# Side-chain substitutions in a minibinder for a DUF3842 family protein

A binder for this site on a DUF3842 family protein from Caldicellulosiruptor has to handle several kinds of chemistry at once. Aromatic and aliphatic side chains project from the target's helices, while nearby loops present a proline, an aspartate and polar backbone groups. The problem is to cover the oily surface without stranding polar groups away from water.

The target sequence: MVIAVLDGQGAGIGREFIKRLKKEFEDKIKVVALGTNKVAMQNMLKNGADSGYCGEDEIVYFLTNFVPDAIVGPIGILTCGGINGEITAKIAYLVFSLDCKKYIIPLNLHGIFIPGTVNLSMKEIFSQIIEDIKETLKKEDEQKTLSSPSS

The starting minibinder, 88 residues long: NARISRAIEETVQFFQNFSGSYADRGLTGEQVLGMMALAKEALLDKVEAGSPEAERAGFRAEIRSRFKGLEKDFRKIDAEEQRRRAAQ

Folding the sequences together gives this model.
């Protein structure tokens, strides 16, 4: 199973999610880091990504030539100018175009808390994504068992 | 075709669930409308590449109708937010 993680700036969310993915799944999941800049990619690699791409040209190359089983990233990956201006229209278009699951992490602005809204903690959001990934892996294992030829 | 229908529904549901909290996420109304435009374009391109010609007009009409509704509902939400800020 291949999961792409797309993030920018210092990849704070991306690196934390990768760390938890690798703690849960180890080598069952391969993680591809897509950093809008070198620092973001390097931070995701340091926290467990198996390979990395950085910058628009390399991200576009990956998204055009490969279809991961899922893509993960903060809400800003879907908008031109997202993640402090680091997401281009082409990247956002390609994310929408992918034929795979998209786990979009909804975020409050840094330092802003709005009472009376439904706020999932980051831990709860990661846990929900991880549970969905577990169910996907469980279904794949069941398919392999049912379709295995006798030998 | 079931794949295209699922993509349309998932995209529409994303925007329906998201639109009420856009300001909390640090997005402007213009950014959200831009996201809708990009998503609409991506869906229309999927229809062109991945559906039989006989079905394309139906899918295009569905996408245009669903996004017209999303944009209309979001513009009301955005206008209300703009009025709230102007009252400060």
């Amino acid at each position: 199973m291949v999961i792409a993680v797309l993030d920018g700036q210092g990849a704070g969310i991306g690196r934390e999610f990768i760390k938890r993915l690798k703690k849960e799944f180890e080598d069952k999941i391969k993680v591809v880091a897509l950093g809008t800049n070198k620092v973001a990619m390097q931070n995701m690699l340091k926290n467990g990504a198996d390979s990395g791409y950085c910058g628009e040209d390399e991200i576009v190359y990956f998204l055009t030539n490969f279809v991961p089983d899922a893509i993960v990233g903060p809400i800003g990956i879907l908008t031109c100018g997202g993640i402090n201006g680091e997401i281009t229209a082409k990247i956002a278009y390609l994310v929408f175009s992918l034929d795979c699951k998209k786990y979009i992490i909804p975020l409050n602005l840094h330092g802003i808390f709005i009472p009376g809204t439904v706020n999932l903690s980051m831990k709860e959001i990661f846990s929900q994504i991880i549970e969905d990934i577990k169910e996907t892996l469980k279904k794949e294992d069941e398919q392999k068992t049912l379709s295995s030829p006798s030998s | 075709n079931a794949r295209i229908s699922r993509a349309i529904e998932e995209t529409v549901q994303f925007f329906q669930n998201f639109s009420g909290s856009y300001a909390d996420r640090g997005l402007t109304g213009e950014q959200v409308l831009g996201m809708m435009a990009l998503a609409k374009e991506a869906l229309l391109d999927k229809v062109e590449a991945g559906s039989p010609e006989a079905e394309r007009a139906g899918f295009r009409a569905e996408i245009r109708s669903r996004f017209k509704g999303l944009e209309k509902d979001f513009r009301k939400i955005d206008a209300e937010e703009q009025r709230r800020r102007a009252a400060q």

All structures and binding outcomes here were predicted by computer, and none was measured.

The binder met the target with its first two helices. Each mutant was built from the reference, meaning the best design so far, and its substitutions were carried forward only if it ranked higher. Below, residues numbered 50 or lower belong to the binder, and those numbered 75 or higher to the target.

## F14L

F14, in helix 1, rested against target L78. The F14L form of the binder was predicted to grip the target far less tightly, and it could not be placed reliably. Leucine is still hydrophobic, so the loss probably reflected the missing reach or flat face of the ring.

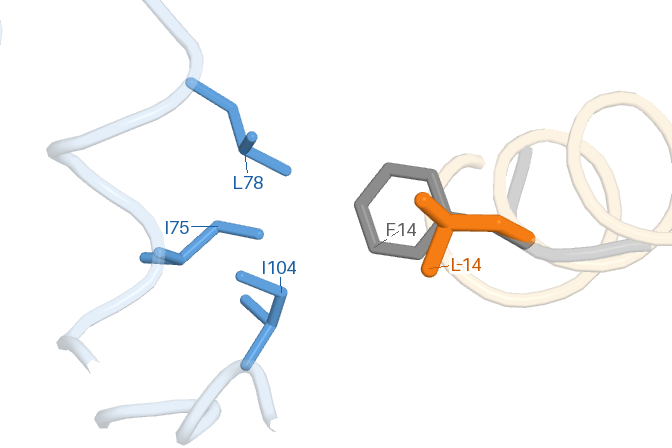
F14L overlaid on the reference pose, with the old side chain gray, the new one orange and target I75, L78 and I104 blue. Throughout, dashed lines are the polar contacts of just the one model drawn; some don't hold up in repeat predictions, and the text doesn't count them.

## D45L

D45, in helix 2, formed a hydrogen bond with target Y93. After D45L, predicted affinity was lower, with no dependable binding geometry. Leucine cannot accept a hydrogen bond from a tyrosine hydroxyl, and its oily surface apparently did not compensate.

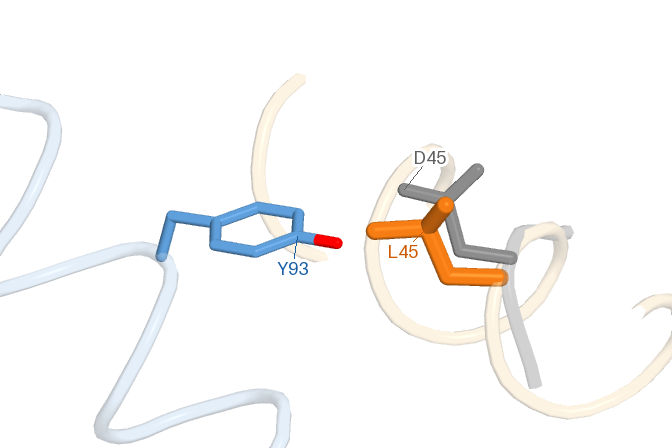
D45L overlaid on the reference pose beside target Y93.

## Q31N+D45F

This mutant shortened Q31, which grazed target T79, and put a ring in place of D45, the partner of target Y93. Modeling suggested that the pair greatly loosened binding, leaving the complex uncertain. Losing the hydrogen bond may again have mattered, though Q31N could have contributed.

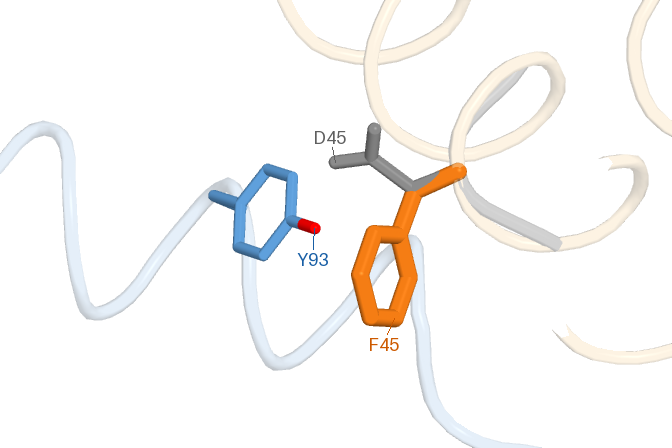
D45F on the reference pose, next to target Y93.

## M35T+L38F

In helix 2, M35 lay against target L78 and T79, and L38 against target F96. The M35T+L38F form was predicted to hold the target much more weakly, and no trustworthy arrangement emerged. Threonine may have been too short to replace methionine, or phenylalanine too bulky to replace leucine.

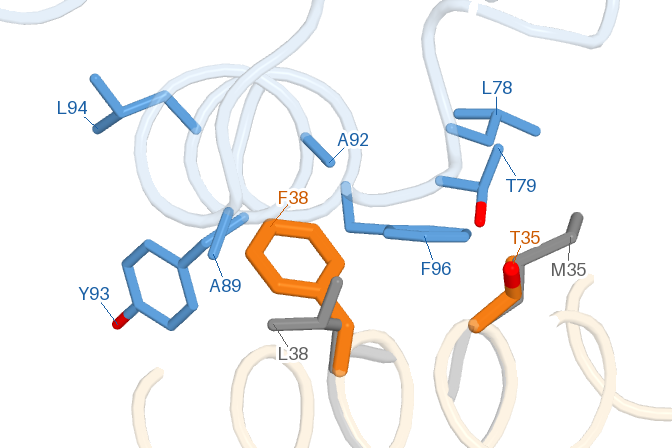
M35T and L38F on the reference pose, near target L78, T79, Y93 and F96.

## L27S+L38V

Both substitutions shrank a leucine: L27, in a binder loop, brushed target I75 and T79, while L38 met target F96. After L27S+L38V, computed affinity was far lower and the binder's position was unresolved. Valine is shorter than leucine and less suited to helices, a plausible cost that could not be separated from that of the serine.

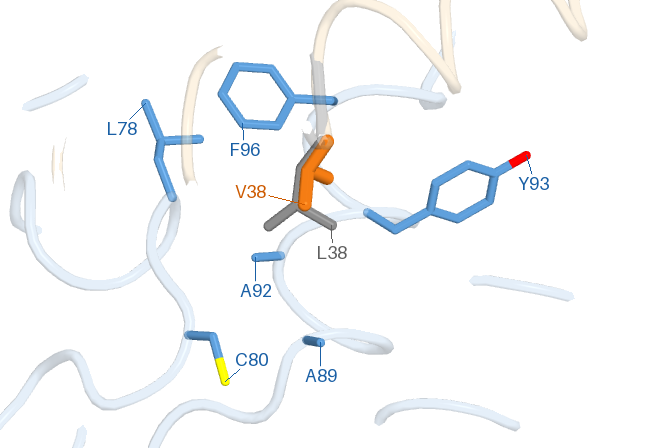
L38V on the reference pose, with target A89, A92, Y93 and F96.

## A2E+L27I+Q31E+K46R

A2 had no lasting target contact, L27 skimmed I75 and T79, and Q31 skimmed T79. K46 leaned on target S97 and hydrogen-bonded to its backbone. The model suggested that these four substitutions loosened binding sharply. With no reliable complex to inspect, the cause remained unclear.

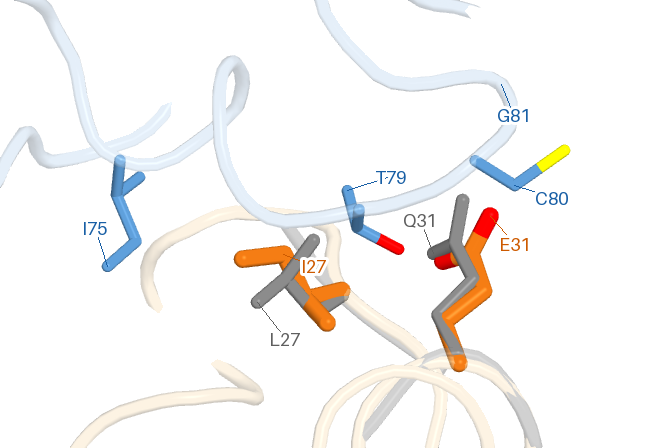
L27I and Q31E overlaid on the reference pose by target I75, T79, C80 and G81.

## G26W+L38W

Tryptophans replaced loop residue G26, which lightly touched target L109, and L38, which sat against target F96. This form was predicted to grip far less tightly and had no convincing placement. The large rings may have crowded the interface, or the loop may have needed glycine's flexibility.

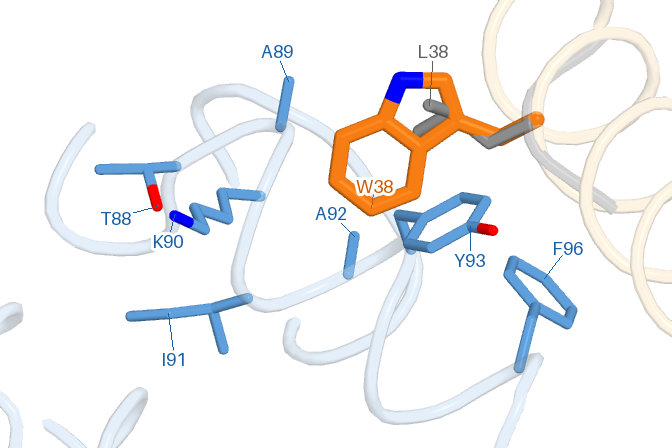
L38W on the reference pose, among target A89, A92, Y93 and F96.

## M35I+L38M+E41D+K46F

Four helix 2 contacts changed together: M35 with target L78 and T79, L38 with F96, E41 with Y93, and K46 with S97. Afterward, expected affinity was much lower, and new contacts could not be assigned. Three substitutions kept their chemical class but altered shape or length, and K46F removed a hydrogen-bond donor. Any of these could have hurt.

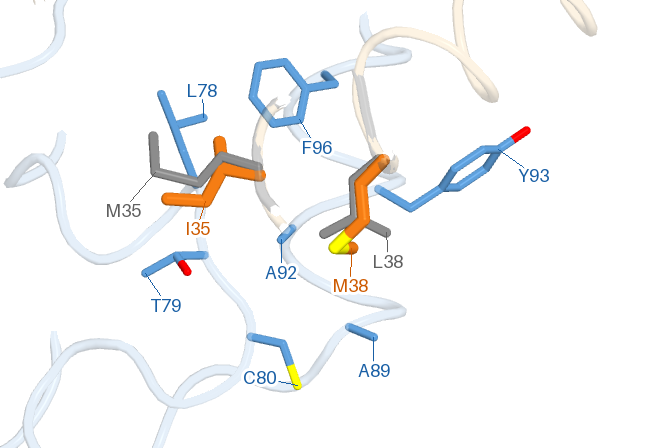
M35I and L38M on the reference pose, facing target L78, T79 and F96.

## F15M

F15, in helix 1, set its ring against target F96. Modeling indicated that F15M greatly weakened binding relative to the reference, with no well-defined complex. Flexible methionine was probably a poor substitute for a rigid ring meeting another aromatic side chain.

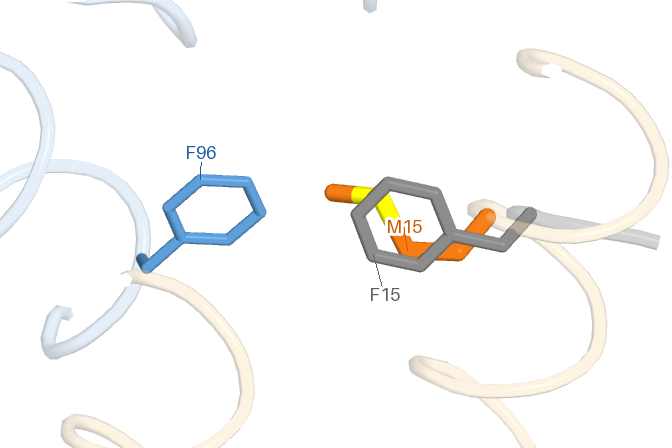
F15M overlaid on the reference pose beside target F96.

## D24M+R25Y+A42N+D45R

D24 shared a backbone-to-backbone hydrogen bond with target L109, and R25 lay on target P106. A42 nestled against target Y93 and F96, and D45 hydrogen-bonded to Y93. The mutant was predicted to grip much less tightly, and its orientation was uncertain. Crowding at position 42 and loss of the aspartate were both plausible causes, but neither was isolated here.

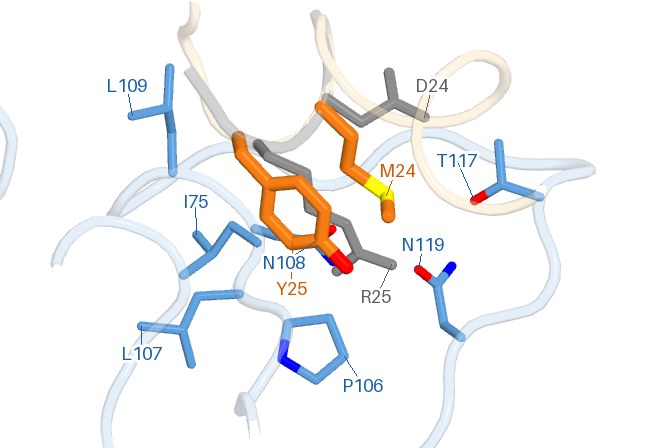
D24M and R25Y on the reference pose, along target P106, L107, N108 and L109.

## R25Q

R25, at the end of helix 1, contacted P106 in a target loop. After R25Q, predicted affinity was higher, and this mutant replaced the starting design as the reference.

Q25 kept the P106 contact, added packing against target L107 and formed a hydrogen bond with the L107 backbone. Elsewhere, binder R3 now also packed against its salt-bridge partner, target D99. Loops often leave backbone groups free to pair, so a neutral amide may have suited this spot better than a longer, charged arginine.

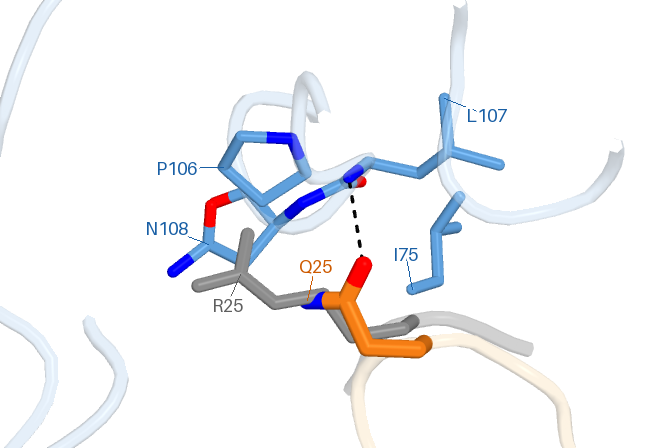
R25Q with target I75, P106, L107 and N108.

## Q25Y+Q31N

Tyrosine replaced Q25, which engaged target P106 and L107, and asparagine replaced Q31, which just reached target T79. The model suggested far looser binding than for the reference and offered no reliable geometry. Each substitution had appeared in an earlier low-ranking mutant, but neither was tested alone, so responsibility stayed open.

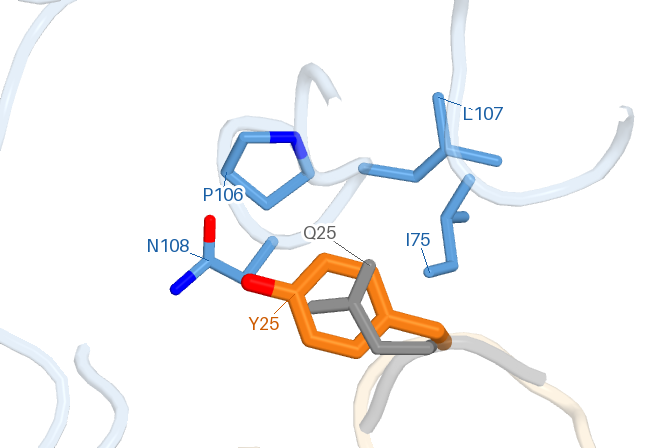
Q25Y on the reference pose, near target I75, P106, L107 and N108.

## E41I

E41, in helix 2, lay against target Y93. The E41I form was predicted to hold on far more weakly, without a settled position on the target. Although isoleucine is more hydrophobic, it branches close to the backbone. This position may have needed a slimmer side chain with a polar tip that could remain in water.

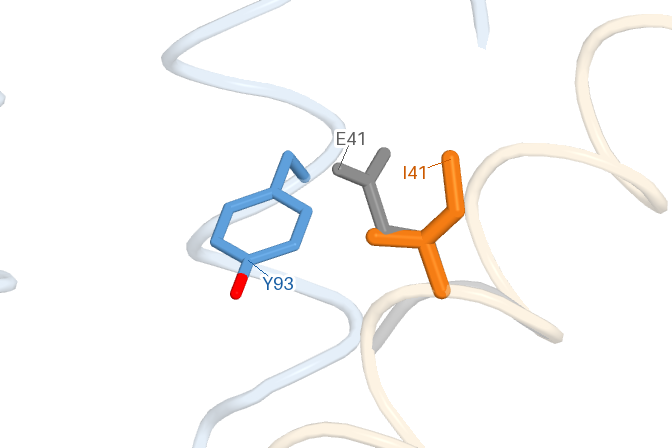
E41I overlaid on the reference pose beside target Y93.

## F18L+S21N+Q25L+E41L

F18 rested on target I75, S21 had no consistent partner, Q25 engaged target P106 and L107, and E41 met target Y93. After these four substitutions, computed affinity was far lower and the interface was unresolved. A second hydrophobic replacement for E41 echoed the previous result, though the other changes could not be ruled out.

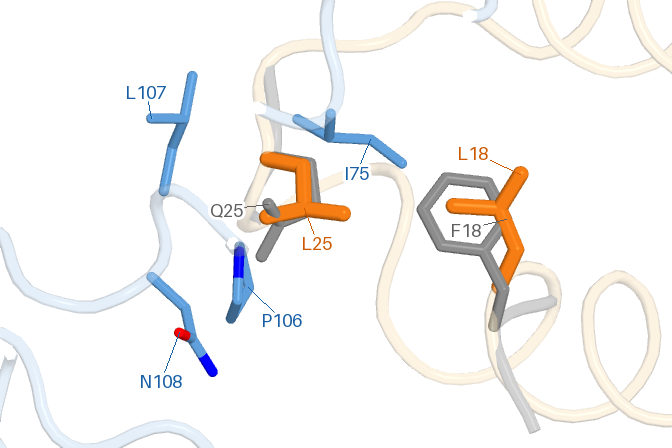
F18L and Q25L on the reference pose, with target I75, P106, L107 and N108.

## E41A+A42G

This mutant trimmed two neighbors: E41, against target Y93, and A42, which in the reference touched target Y93, F96 and S97. Modeling suggested that the pair loosened binding greatly, leaving no dependable contacts to read. Both changes removed packing surface, and glycine may also have destabilized helix 2.

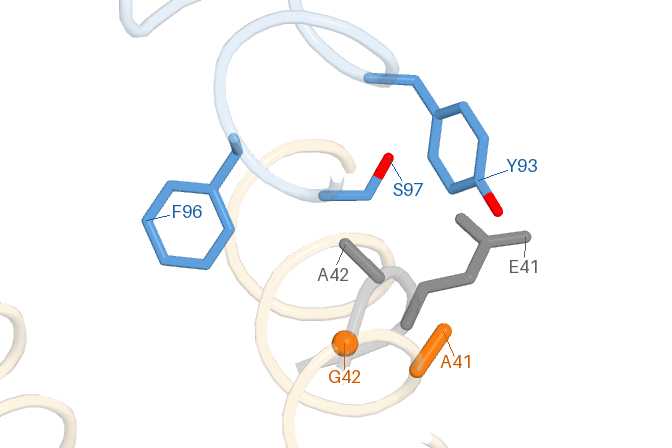
E41A and A42G with target Y93, F96 and S97.

## D24A+L27V+L38A+E41R

In this reference, D24 had no persistent target contact and L27 only grazed T79, while L38 and E41 lay against target F96 and Y93, respectively. The mutant was predicted to grip far less tightly and could not be positioned with confidence. Cutting L38 back to alanine probably left a gap beside F96, although the charge reversal at 41 or the other substitutions could also have mattered.

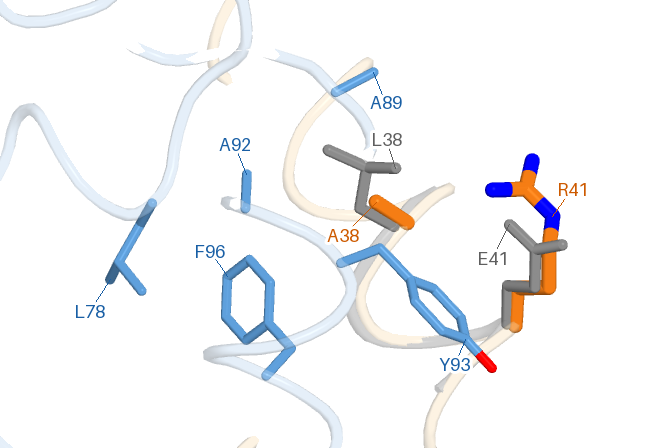
L38A and E41R on the reference pose, near target A89, A92, Y93 and F96.

## Q25L+E41Q

Leucine replaced Q25, which touched target P106 and L107 and hydrogen-bonded to the L107 backbone. Glutamine replaced E41, beside target Y93. After Q25L+E41Q, predicted affinity was higher, and both substitutions entered the reference.

L25 retained only the P106 contact, Q41 merely brushed Y93, and binder R3 lost its packing against target D99. These thinner contacts did not explain the gain. Leucine may have suited the nonpolar proline ring, or glutamine may have helped by keeping glutamate's length and polarity without its charge. Either way, the hydrogen bond to L107 appeared dispensable.

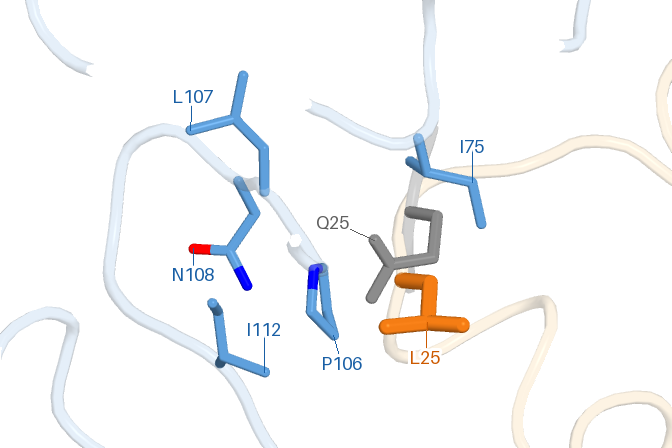
Q25L with target I75, P106, L107, N108 and I112.

## F18L+L25Q+A49R+G50K

In helix 1, F18 rested on target I75 and L25 on target P106. In helix 2, basic residues replaced A49 and G50, neither of which had a steady target partner. The modeled complex suggested that these substitutions tightened binding, and the mutant became the reference.

K50 formed a salt bridge with target D99, and R49 lightly touched target Y93. Q25 lay on P106 without regaining its earlier hydrogen bond, while L18 only skimmed I75. Binder R3 lost its salt bridge to D99, and K46 lost its hydrogen bond to the S97 backbone. Positive charge near D99 may have helped, as may replacing a glycine within a helix, but no single substitution could be credited.

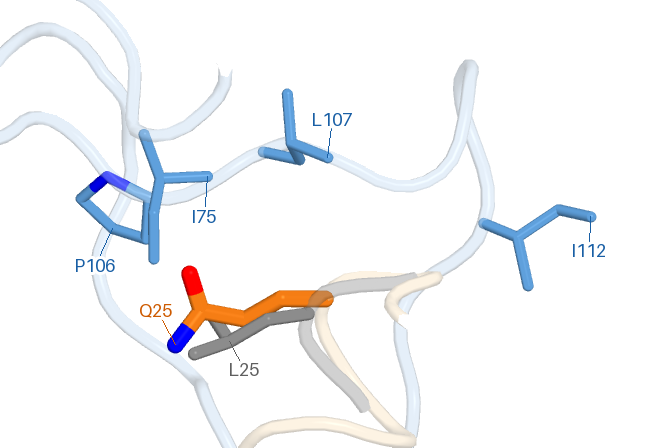
L25Q with target I75, P106, L107 and I112.

## F18L+R25Q+E41Q+A49R+G50K

These were the net substitutions in the best design of the series. It ranked far above the start in predicted binding, and its interface was modeled with confidence.

Its sequence: NARISRAIEETVQFFQNLSGSYADQGLTGEQVLGMMALAKQALLDKVERKSPEAERAGFRAEIRSRFKGLEKDFRKIDAEEQRRRAAQ

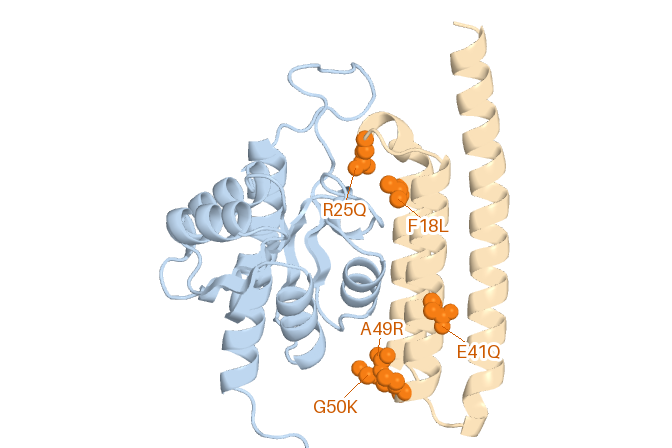
The whole final complex, with the target pale blue, the binder pale orange and side chains that differ from the start as orange spheres.

## What this target wants from a binder

The predictions favored a closely fitted hydrophobic center. Binder F14 and M35 covered target L78, while F15, L38, A39 and A42 gathered around target F96. The case for phenylalanine at 14 and 15 was the clearest, because single substitutions there were very costly. Methionine at 35, leucine at 38 and alanine at 42 also looked worth keeping, though they were changed only in combinations. The ring at 18 was dispensable in the final context.

Around that center, the predictions favored aspartate at 45 to hydrogen-bond with target Y93, and glutamine or glutamate at 41. At 25, facing target P106, glutamine outranked arginine, and leucine also appeared in an improved mutant. In the best design, lysines at 46 and 50 both formed salt bridges with target D99.

The models argued against replacing the rings at 14 and 15, putting isoleucine at 41, or making 45 hydrophobic. With less certainty, they also disfavored resizing the side chains at 35, 38 and 42, or placing tyrosine at 25.